Point edits in a nanobody against a CBS domain-containing protein

The target was a CBS domain-containing protein from Actinomycetota: MRIREILQTKGSAVITITPDASVRDLVVLLKEHNLGAVVVSTDGAALDGIVSERDIVRALAVDAAVLSASVSDVMTAGVRTCQLNDSVESLMSTMTDHRIRHLPVVDDDGNLSGIISIGDVVKSTITQLEFERDQLQGYVSG

The starting nanobody (numbered sequentially, as is the target, with no antibody scheme): QVQLVETGGGLVQPGGSLRLSCTASGFTYTIPFMTWYRQAPGKQRELVAVILIKLGRTNYTDSVRGRFTISRDNTKNMVYLQMNSLKPEDTAVYYCNVYFGDSWGQGTQVTVSS

Predicted starting complex, target first:
């Protein structure tokens, strides 16, 4: 199974936020789309950074005035990426070994194609294992 | 690979001071947060202080507020914890971190005893 397949299941739109947007705008975006993290991009194709709901909650616990700061002030830049044709198995290993919760996905040209969470990877793996189990049970019973 | 190095611990009398240093390397320098944690024997690791690197905003757990100061050296990617008015209950191994506790270094021992 490939990352491309997981992203197709999640939908076609890549939701991003610009680095100069406010953290308040980011909180609204995370809530409206029920997202755990958002890719930061100036133009929707470039990868400028990533910011997670977890990071924002922790920043707000430091100082509520963070709501008026820019997304670029709280984002993580220079992050690891994965590609559309990477295997789910290799990605799961990478994410667990490095304790990564979210990874931006890029195409062969380096353009942003989406974001994938460890939850997406786990859900996809469980669904595939359940399908294989059901096929085997049908064969044996049949 | 991220490397975290804590230094500056030692033995100190109650009321004394220590300054801990943290160097984080092996990644890009766009780190949004740096934190200090501590772990006393038999206790869970607890958050002590946090700094938002770019904004310079700080916060502390209540037991150290007013005694400890987290700061950053703008000319280096180093973070410090100035610990004043130390008490025996501050005795612990102190750790720095870049993402609220996902990777840990060796830490630096702080012992406050008379």
């Amino acid at each position: 199974m490939r990352i491309r397949e997981i992203l197709q299941t999640k939908g076609s739109a890549v939701i991003t936020i610009t680095p100069d947007a406010s953290v308040r705008d980011l909180v609204v975006l995370l809530k409206e789309h029920n997202l755990g993290a958002v890719v930061v991009s100036t133009d929707g194709a470039a990868l400028d950074g990533i910011v997670s709901e977890r990071d924002i909650v922790r920043a707000l616990a430091v100082d509520a005035a963070v709501l008026s700061a820019s997304v670029s002030d709280v984002m993580t830049a220079g992050v690891r990426t994965c590609q559309l044709n990477d295997s789910v198995e290799s990605l799961m290993s990478t994410m667990t070994d490095h304790r990564i919760r979210h990874l931006p996905v890029v195409d062969d040209d380096g353009n942003l194609s989406g974001i994938i969470s460890i939850g997406d990877v786990v859900k996809s793996t469980i669904t595939q294992l359940e399908f294989e189990r059901d096929q085997l049970q049908g064969y044996v019973s049949g | 690979q991220v490397q975290l190095v804590e230094t500056g611990g030692g033995l100190v009398q109650p009321g004394g001071s220590l300054r801990l240093s943290c160097t984080a390397s092996g990644f890009t320098y766009t780190i949004p947060f740096m934190t200090w944690y501590r772990q006393a024997p038999g206790k869970q690791r607890e958050l002590v202080a946090v700094i938002l690197i770019k904004l310079g905003r700080t916060n502390y757990t209540d037991s150290v507020r007013g005694r400890f100061t987290i700061s950053r050296d703008n000319t280096k990617n180093m973070v410090y914890l100035q610990m004043n008015s130390l008490k025996p209950e501050d005795t612990a191994v102190y750790y720095c971190n870049v993402y609220f506790g996902d990777s840990w270094g060796q830490g630096t021992q702080v012992t406050v005893s008379s």

All structures and binding effects described here were inferred by computation, and none was observed in an experiment.

1. The first mutant changed Phe33 to Lys in CDR1 of the nanobody. The phenylalanine had rested against Asp55 and Ala59, on a helix of the target. Predicted binding was weaker than for the starting design, and the edit was dropped. The mutant could not be placed reliably on the target, so there were no new contacts to inspect. Lysine might seem a natural partner for Asp55, but the same helix carries Arg54 and Arg58, and another positive charge may have been unwelcome beside them.

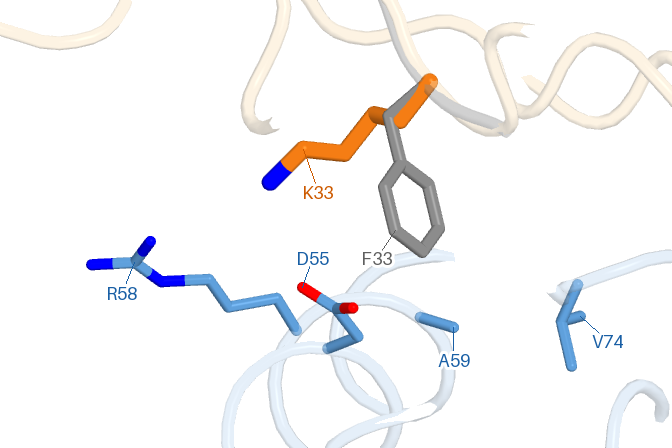
Phe33 to Lys, laid onto the earlier design's pose near target Asp55, Arg58, Ala59 and Val74, with the old side chain in gray, the new one in orange and the target's residues in blue. Each close-up shows one of several predicted models, with close polar atoms joined by dashes; the text follows the consensus of the predictions, so the two can differ.

2. In CDR2, the edit was Leu52 to Arg. The leucine had lain against the target's Ala59 and Val62, both small, nonpolar helix residues. This was predicted to impair binding, so the starting design stayed in place. No trustworthy model of the complex emerged. The likely problem was that a charged guanidinium group is costly to pull out of water, and alanine and valine side chains offer it no hydrogen bonds in return.

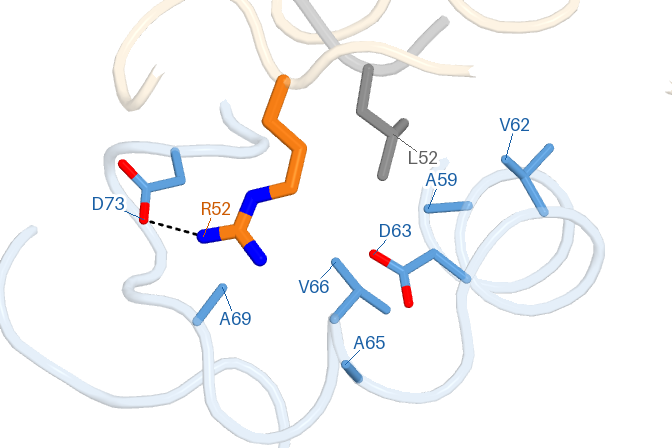
Leu52 to Arg, with target residues including Ala59, Val62, Asp63 and Val66.

3. Back in CDR1, this mutant changed Phe33 to Gln, replacing the ring that touched target Asp55 and Ala59. The predicted effect was positive, and the mutant became the best design so far. Gln33 lay against the target's Arg58 instead. In CDR3, the nanobody's Tyr99 also gained contact with Arg58, while its Phe100 lost contact with that residue. A neutral, polar amide probably suited this charged stretch of helix better than either a phenyl ring or a lysine, although the rearrangement of CDR3 may have contributed as well.

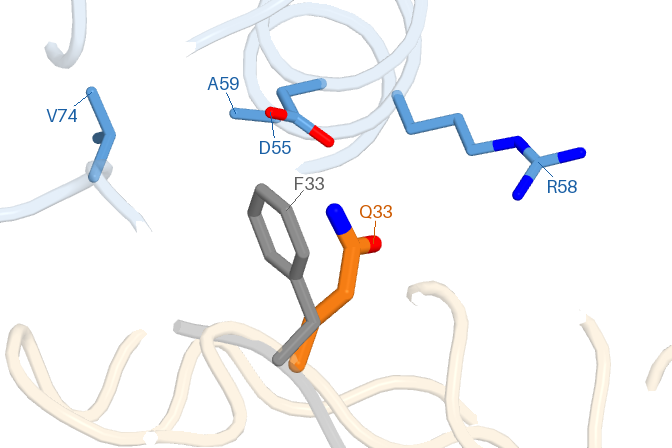
Phe33 to Gln, beside target Asp55, Arg58, Ala59 and Val74.

4. With Gln33 in place, the neighboring CDR1 position received the edit Pro32 to Asn. The proline had only grazed the target's Val74, Met75 and Thr76, where a helix gives way to a loop. Predicted affinity was higher, and Asn32 was carried forward alongside Gln33. The asparagine formed hydrogen bonds to the backbone of Val74 and to Thr76. Proline has no hydrogen bond donor, whereas asparagine has a short side chain that can both donate and accept. The gain plausibly came from turning a passing contact into a specific polar one.

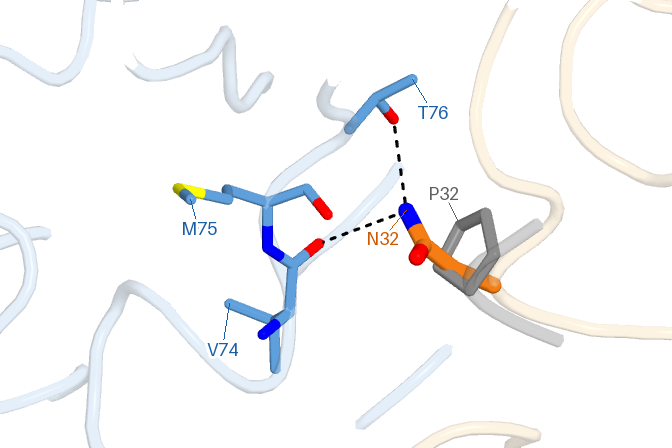
Pro32 to Asn, with target Val74, Met75 and Thr76.

5. The edit Tyr29 to Phe removed just the hydroxyl from a CDR1 side chain that sat against Thr76 and Val79 in the target's loop. It was predicted to be strongly deleterious relative to the best design so far and was not kept. The modelling no longer settled on a dependable binding arrangement. The contacts did not explain so large an effect, since phenylalanine retains the ring and no hydrogen bond had been identified for the hydroxyl.

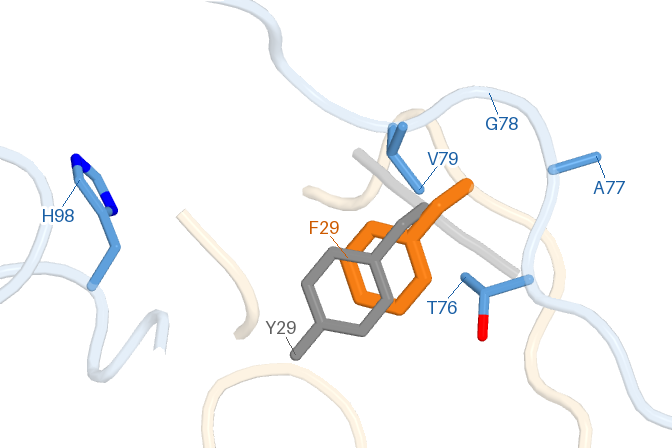
Tyr29 to Phe, near target Thr76, Ala77, Gly78, Val79 and His98.

6. This mutant changed Lys54 to Gly in CDR2. The lysine had hydrogen-bonded to the backbone of target Ser72 and leaned against Asp73. Predicted binding was much weaker, so Lys54 stayed. Where the mutant would sit on the target was left uncertain. Glycine has no side chain with which to reach these residues, and the edit also removed a positive charge from beside an aspartate. The extra backbone freedom of glycine may have loosened CDR2 too, but these possible costs could not be separated.

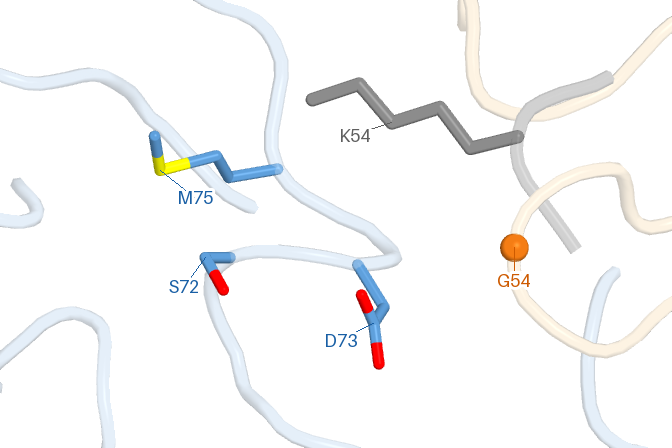
Lys54 to Gly, with target Ser72, Asp73 and Met75.

7. In CDR3, the edit was Tyr99 to Lys. The tyrosine had been in contact with Arg54, Asp55 and Arg58 on the target's helix, with hydrogen bonds to the backbone of Arg54 and Asp55 and to the Asp55 side chain. The predicted effect was strongly negative, and the edit was discarded. No credible bound structure was obtained. A thin, flexible lysine probably could not replace the broad face of an aromatic ring, and it would have brought a positive charge close to the target's arginines.

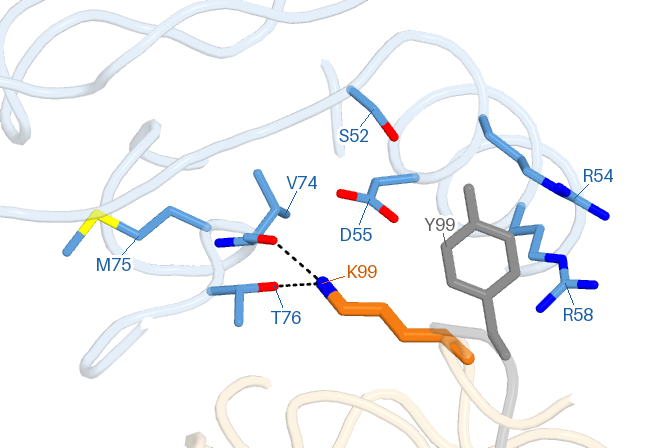
Tyr99 to Lys, among target residues including Arg54, Asp55, Arg58 and Thr76.

8. The edit Ile31 to Pro fell on a CDR1 residue that had no consistent contact with the target. Predicted affinity was lower than for the best design so far, and the isoleucine was retained. Pro31 made no steady contact either, but its neighbors in the nanobody changed: Asn32 gained a hydrogen bond to target Asp55, and Thr30 lost one to the backbone of target Ala77. Proline restricts the backbone, so it may have reshaped the loop and altered how the residues on either side met the target.

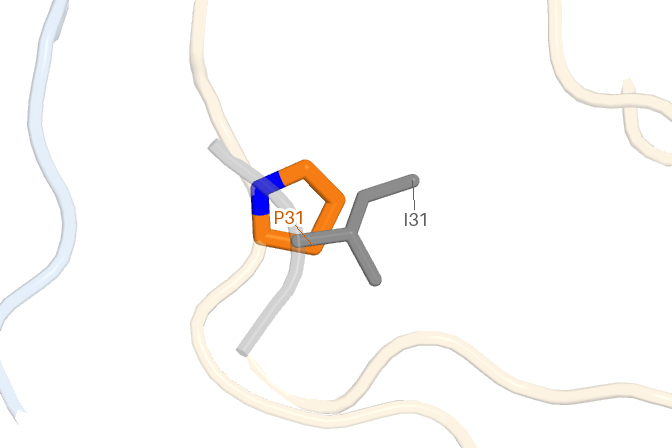
Ile31 to Pro, with no target residue close enough to be drawn.

9. This mutant changed Tyr99 to Leu, at the CDR3 position that touched target Arg54, Asp55 and Arg58 and hydrogen-bonded to Arg54 and Asp55. The edit was predicted to impair binding severely and was set aside. Leu99 still reached the same target residues, but the hydrogen bonds were gone. Leucine is also smaller than tyrosine and lacks the flat ring that can lie along an arginine side chain. It apparently offered nothing to make up for the lost polar contacts.

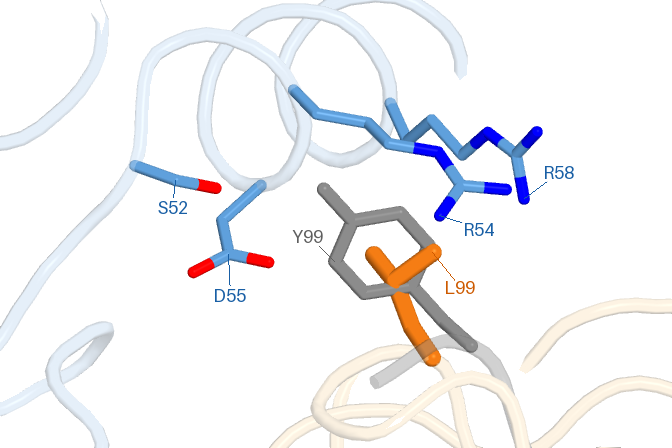
Tyr99 to Leu, with target Ser52, Arg54, Asp55 and Arg58.

10. The edit Leu52 to Val shortened the CDR2 side chain that covered target Ala59 and Val62. Predicted binding was far weaker, leaving the best design so far unchanged. The position of the mutant on the target could not be established with confidence. Valine is nonpolar like leucine, but it is a carbon shorter and branches right next to the backbone. It probably fell short of the patch, suggesting that this position needed reach as well as hydrophobic character.

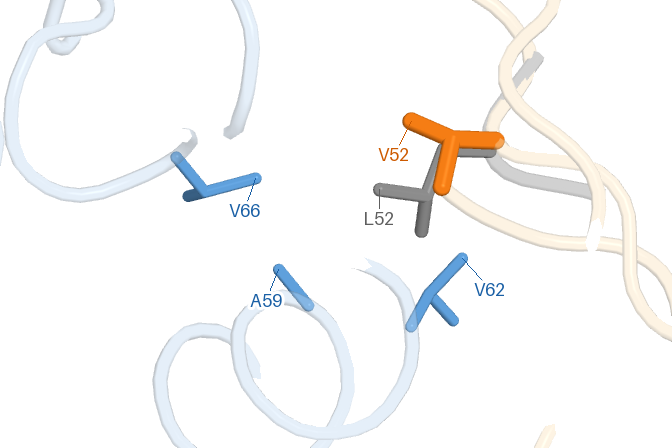
Leu52 to Val, laid onto the earlier design's pose beside target Ala59, Val62 and Val66.

11. In CDR1, the edit was Asn32 to Tyr. The asparagine had been hydrogen-bonded to the backbone of target Val74 and to Thr76. The predicted effect was large and negative, so Asn32 remained. This mutant yielded no convincing complex. Tyrosine can form hydrogen bonds too, but its hydroxyl sits at the far end of a rigid ring. It would likely have overshot the partners that the short amide reached, and its bulk may have crowded the target's surface.

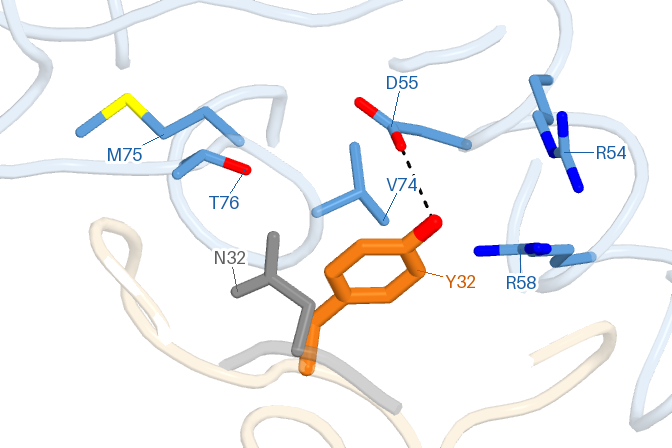
Asn32 to Tyr, near target residues including Asp55, Val74, Met75 and Thr76.

12. This mutant changed Tyr99 to Trp in CDR3, replacing the residue that met target Arg54, Asp55 and Arg58 through close contact and hydrogen bonding. The edit was predicted to improve binding, and Trp99 joined Asn32 and Gln33 in the best design so far. The tryptophan lay against Arg58 and Ala59 and made none of the tyrosine's hydrogen bonds. Elsewhere, the nanobody's Tyr29 gained contact with target Gly78. Those hydrogen bonds therefore seemed dispensable if a large enough aromatic surface took their place. An indole can lie favorably along an arginine while also covering a neighboring alanine, which may be why it outperformed leucine and lysine.

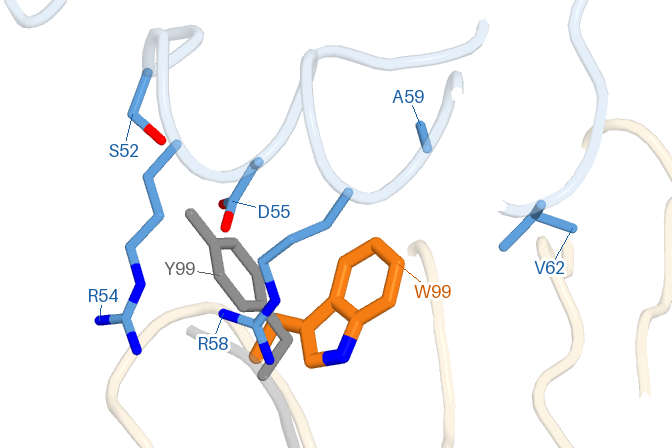
Tyr99 to Trp, with target residues including Arg54, Asp55, Arg58 and Ala59.

13. Further along CDR3, the edit was Asp102 to Ile. The aspartate had touched Arg99 in a loop of the target and made a hydrogen bond to it through its own backbone. Predicted affinity was much lower, and the edit was rejected. The modelling gave no reliable placement for the mutant. Isoleucine could in principle keep a backbone hydrogen bond, so the loss of negative charge was the more likely cause. This part of the target is rich in arginine, and in the starting design Asp102 had formed a salt bridge with target Arg54.

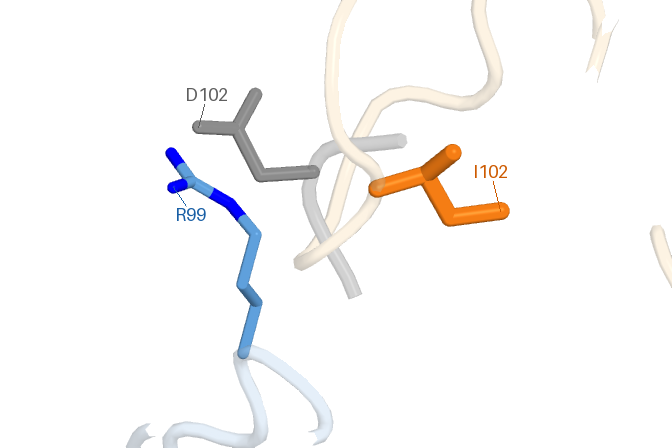
Asp102 to Ile, laid onto the earlier design's pose next to target Arg99.

14. The edit Gly101 to Gln added a side chain at a CDR3 position that had only brushed the target's His98 and Arg99. It was predicted to be highly deleterious, so the glycine stayed. No well-defined binding mode was found, and the faint original contacts did not account for the result. There may have been no room for a side chain, or the loop may have needed a backbone shape that glycine adopts easily in order to position the nanobody's Phe100 and Asp102.

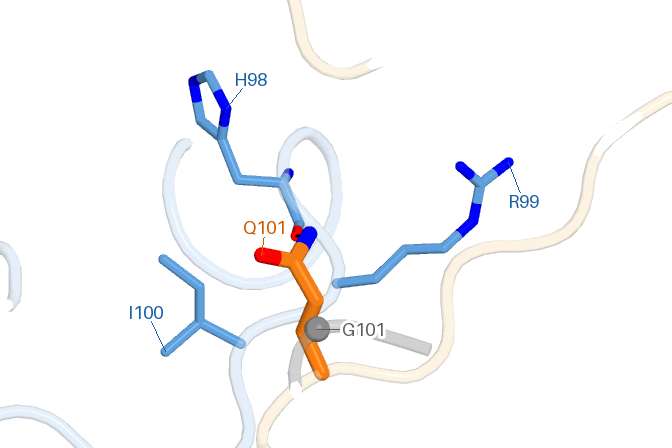
Gly101 to Gln, with target His98, Arg99 and Ile100.

15. This mutant changed Tyr29 to Glu in CDR1, where the tyrosine now lay along target Thr76, Gly78 and Val79. Predicted binding was substantially weaker, and Tyr29 was kept. Glu29 still touched Thr76 and Val79 but no longer Gly78, and the nanobody's Phe100 lost its contacts with target Ile50 and Val79. A carboxylate was probably a poor match for this uncharged patch, and the tyrosine may have helped to seat Phe100. Since phenylalanine had also fared badly, the position appeared to need the whole tyrosine side chain.

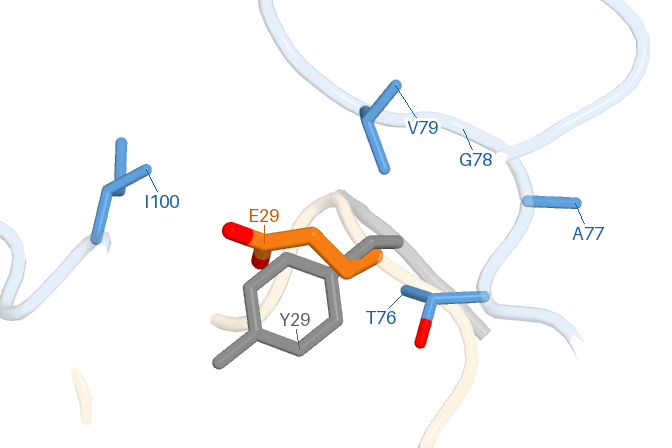
Tyr29 to Glu, near target Thr76, Ala77, Gly78, Val79 and Ile100.

16. In CDR3, the edit was Trp99 to Asp. The tryptophan had covered the target's Arg58 and Ala59. The predicted effect was sharply negative, and the best design so far kept Trp99. The mutant's position on the target remained unresolved. An aspartate could conceivably pair with Arg58, but it would give up most of the ring's contact area and put a negative charge near target Asp55. With both lysine and aspartate scoring below the aromatic residues, a broad ring seemed to matter more here than either charge.

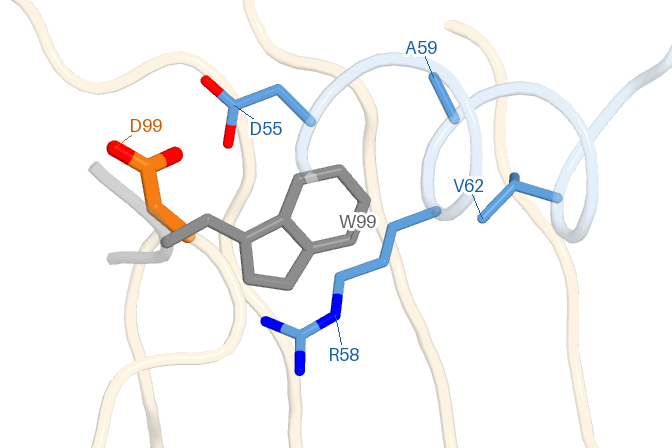
Trp99 to Asp, with target Asp55, Arg58, Ala59 and Val62.

17. The edit Asn59 to Asp altered a CDR2 residue that touched target Val62 and hydrogen-bonded to the backbone of Ala61 and Val62. It was predicted to be roughly neutral, and Asn59 was left in place. Asp59 kept the contact with Val62 but lost the hydrogen bonds, as expected when an amide that can donate to backbone carbonyls becomes a carboxylate that cannot. Those bonds apparently contributed little, or their loss was offset in a way the contacts did not show.

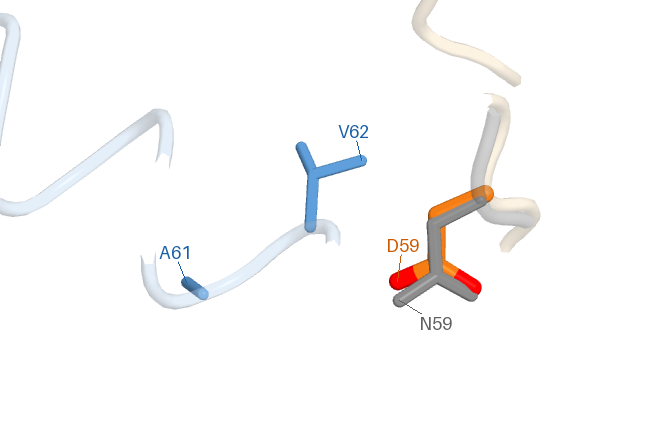
Asn59 to Asp, beside target Ala61 and Val62.

18. This mutant changed Leu52 to Phe, at the CDR2 position resting on target Ala59 and Val62. The edit was predicted to be beneficial and was carried forward. Phe52 kept both contacts and extended to Val66. Elsewhere, the nanobody's Val2 gained contact with target Arg99 and its Lys54 with Ser72, while Asn32 traded its hydrogen bond to the Val74 backbone for one to the Asp73 backbone. Its Tyr29 lost contact with target Gly78, and its Thr30 lost a hydrogen bond to the Ala77 backbone. Fuller coverage of the nonpolar patch was the simplest explanation, and it fitted the poorer results with the shorter valine and the charged arginine.

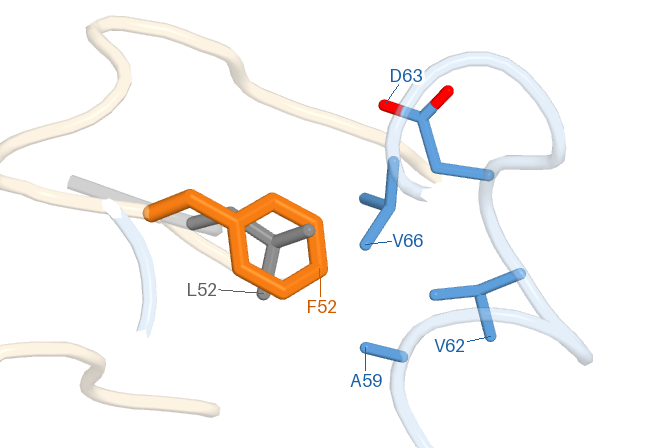
Leu52 to Phe, with target Ala59, Val62, Asp63 and Val66.

The best design overall combined Pro32 to Asn, Phe33 to Gln, Leu52 to Phe and Tyr99 to Trp. Its predicted binding was far stronger than that of the starting nanobody, and its interface was modelled with confidence.

Its sequence was: QVQLVETGGGLVQPGGSLRLSCTASGFTYTINQMTWYRQAPGKQRELVAVIFIKLGRTNYTDSVRGRFTISRDNTKNMVYLQMNSLKPEDTAVYYCNVWFGDSWGQGTQVTVSS

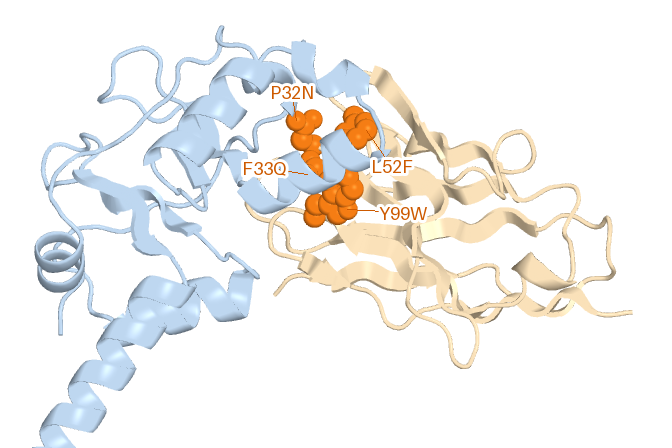
The whole final complex, with the target in pale blue, the nanobody in pale orange and the side chains that differ from the start as orange spheres.

For this target, the predictions favored large aromatic side chains against the helical surface: Phe at nanobody position 52 over target Ala59, Val62 and Val66, and Trp at position 99 over Arg58 and Ala59. Smaller aliphatic or charged residues were disfavored at both. Neutral amides did best at positions 32 and 33, with the short Asn32 bonding to the target backbone at Asp73 and Met75 in the final model. Gln33 had no steady contact in that model, so its benefit may have been indirect.

The predictions also favored keeping Tyr29 against target Thr76 and Val79, Lys54 beside target Ser72 and Asp73, and glycine at position 101. They favored an acidic residue at position 102, where the final model showed salt bridges to target Arg54, Arg58 and Arg101. The nanobody's Phe100 covered target Ile50, Thr76 and Val79, and its Arg57 paired with target Asp63, but neither was tested by an edit. Position 59 tolerated either Asn or Asp. The other changes to avoid, on these predictions, were proline at 31, a bulky ring at 32 and a positive charge at 33.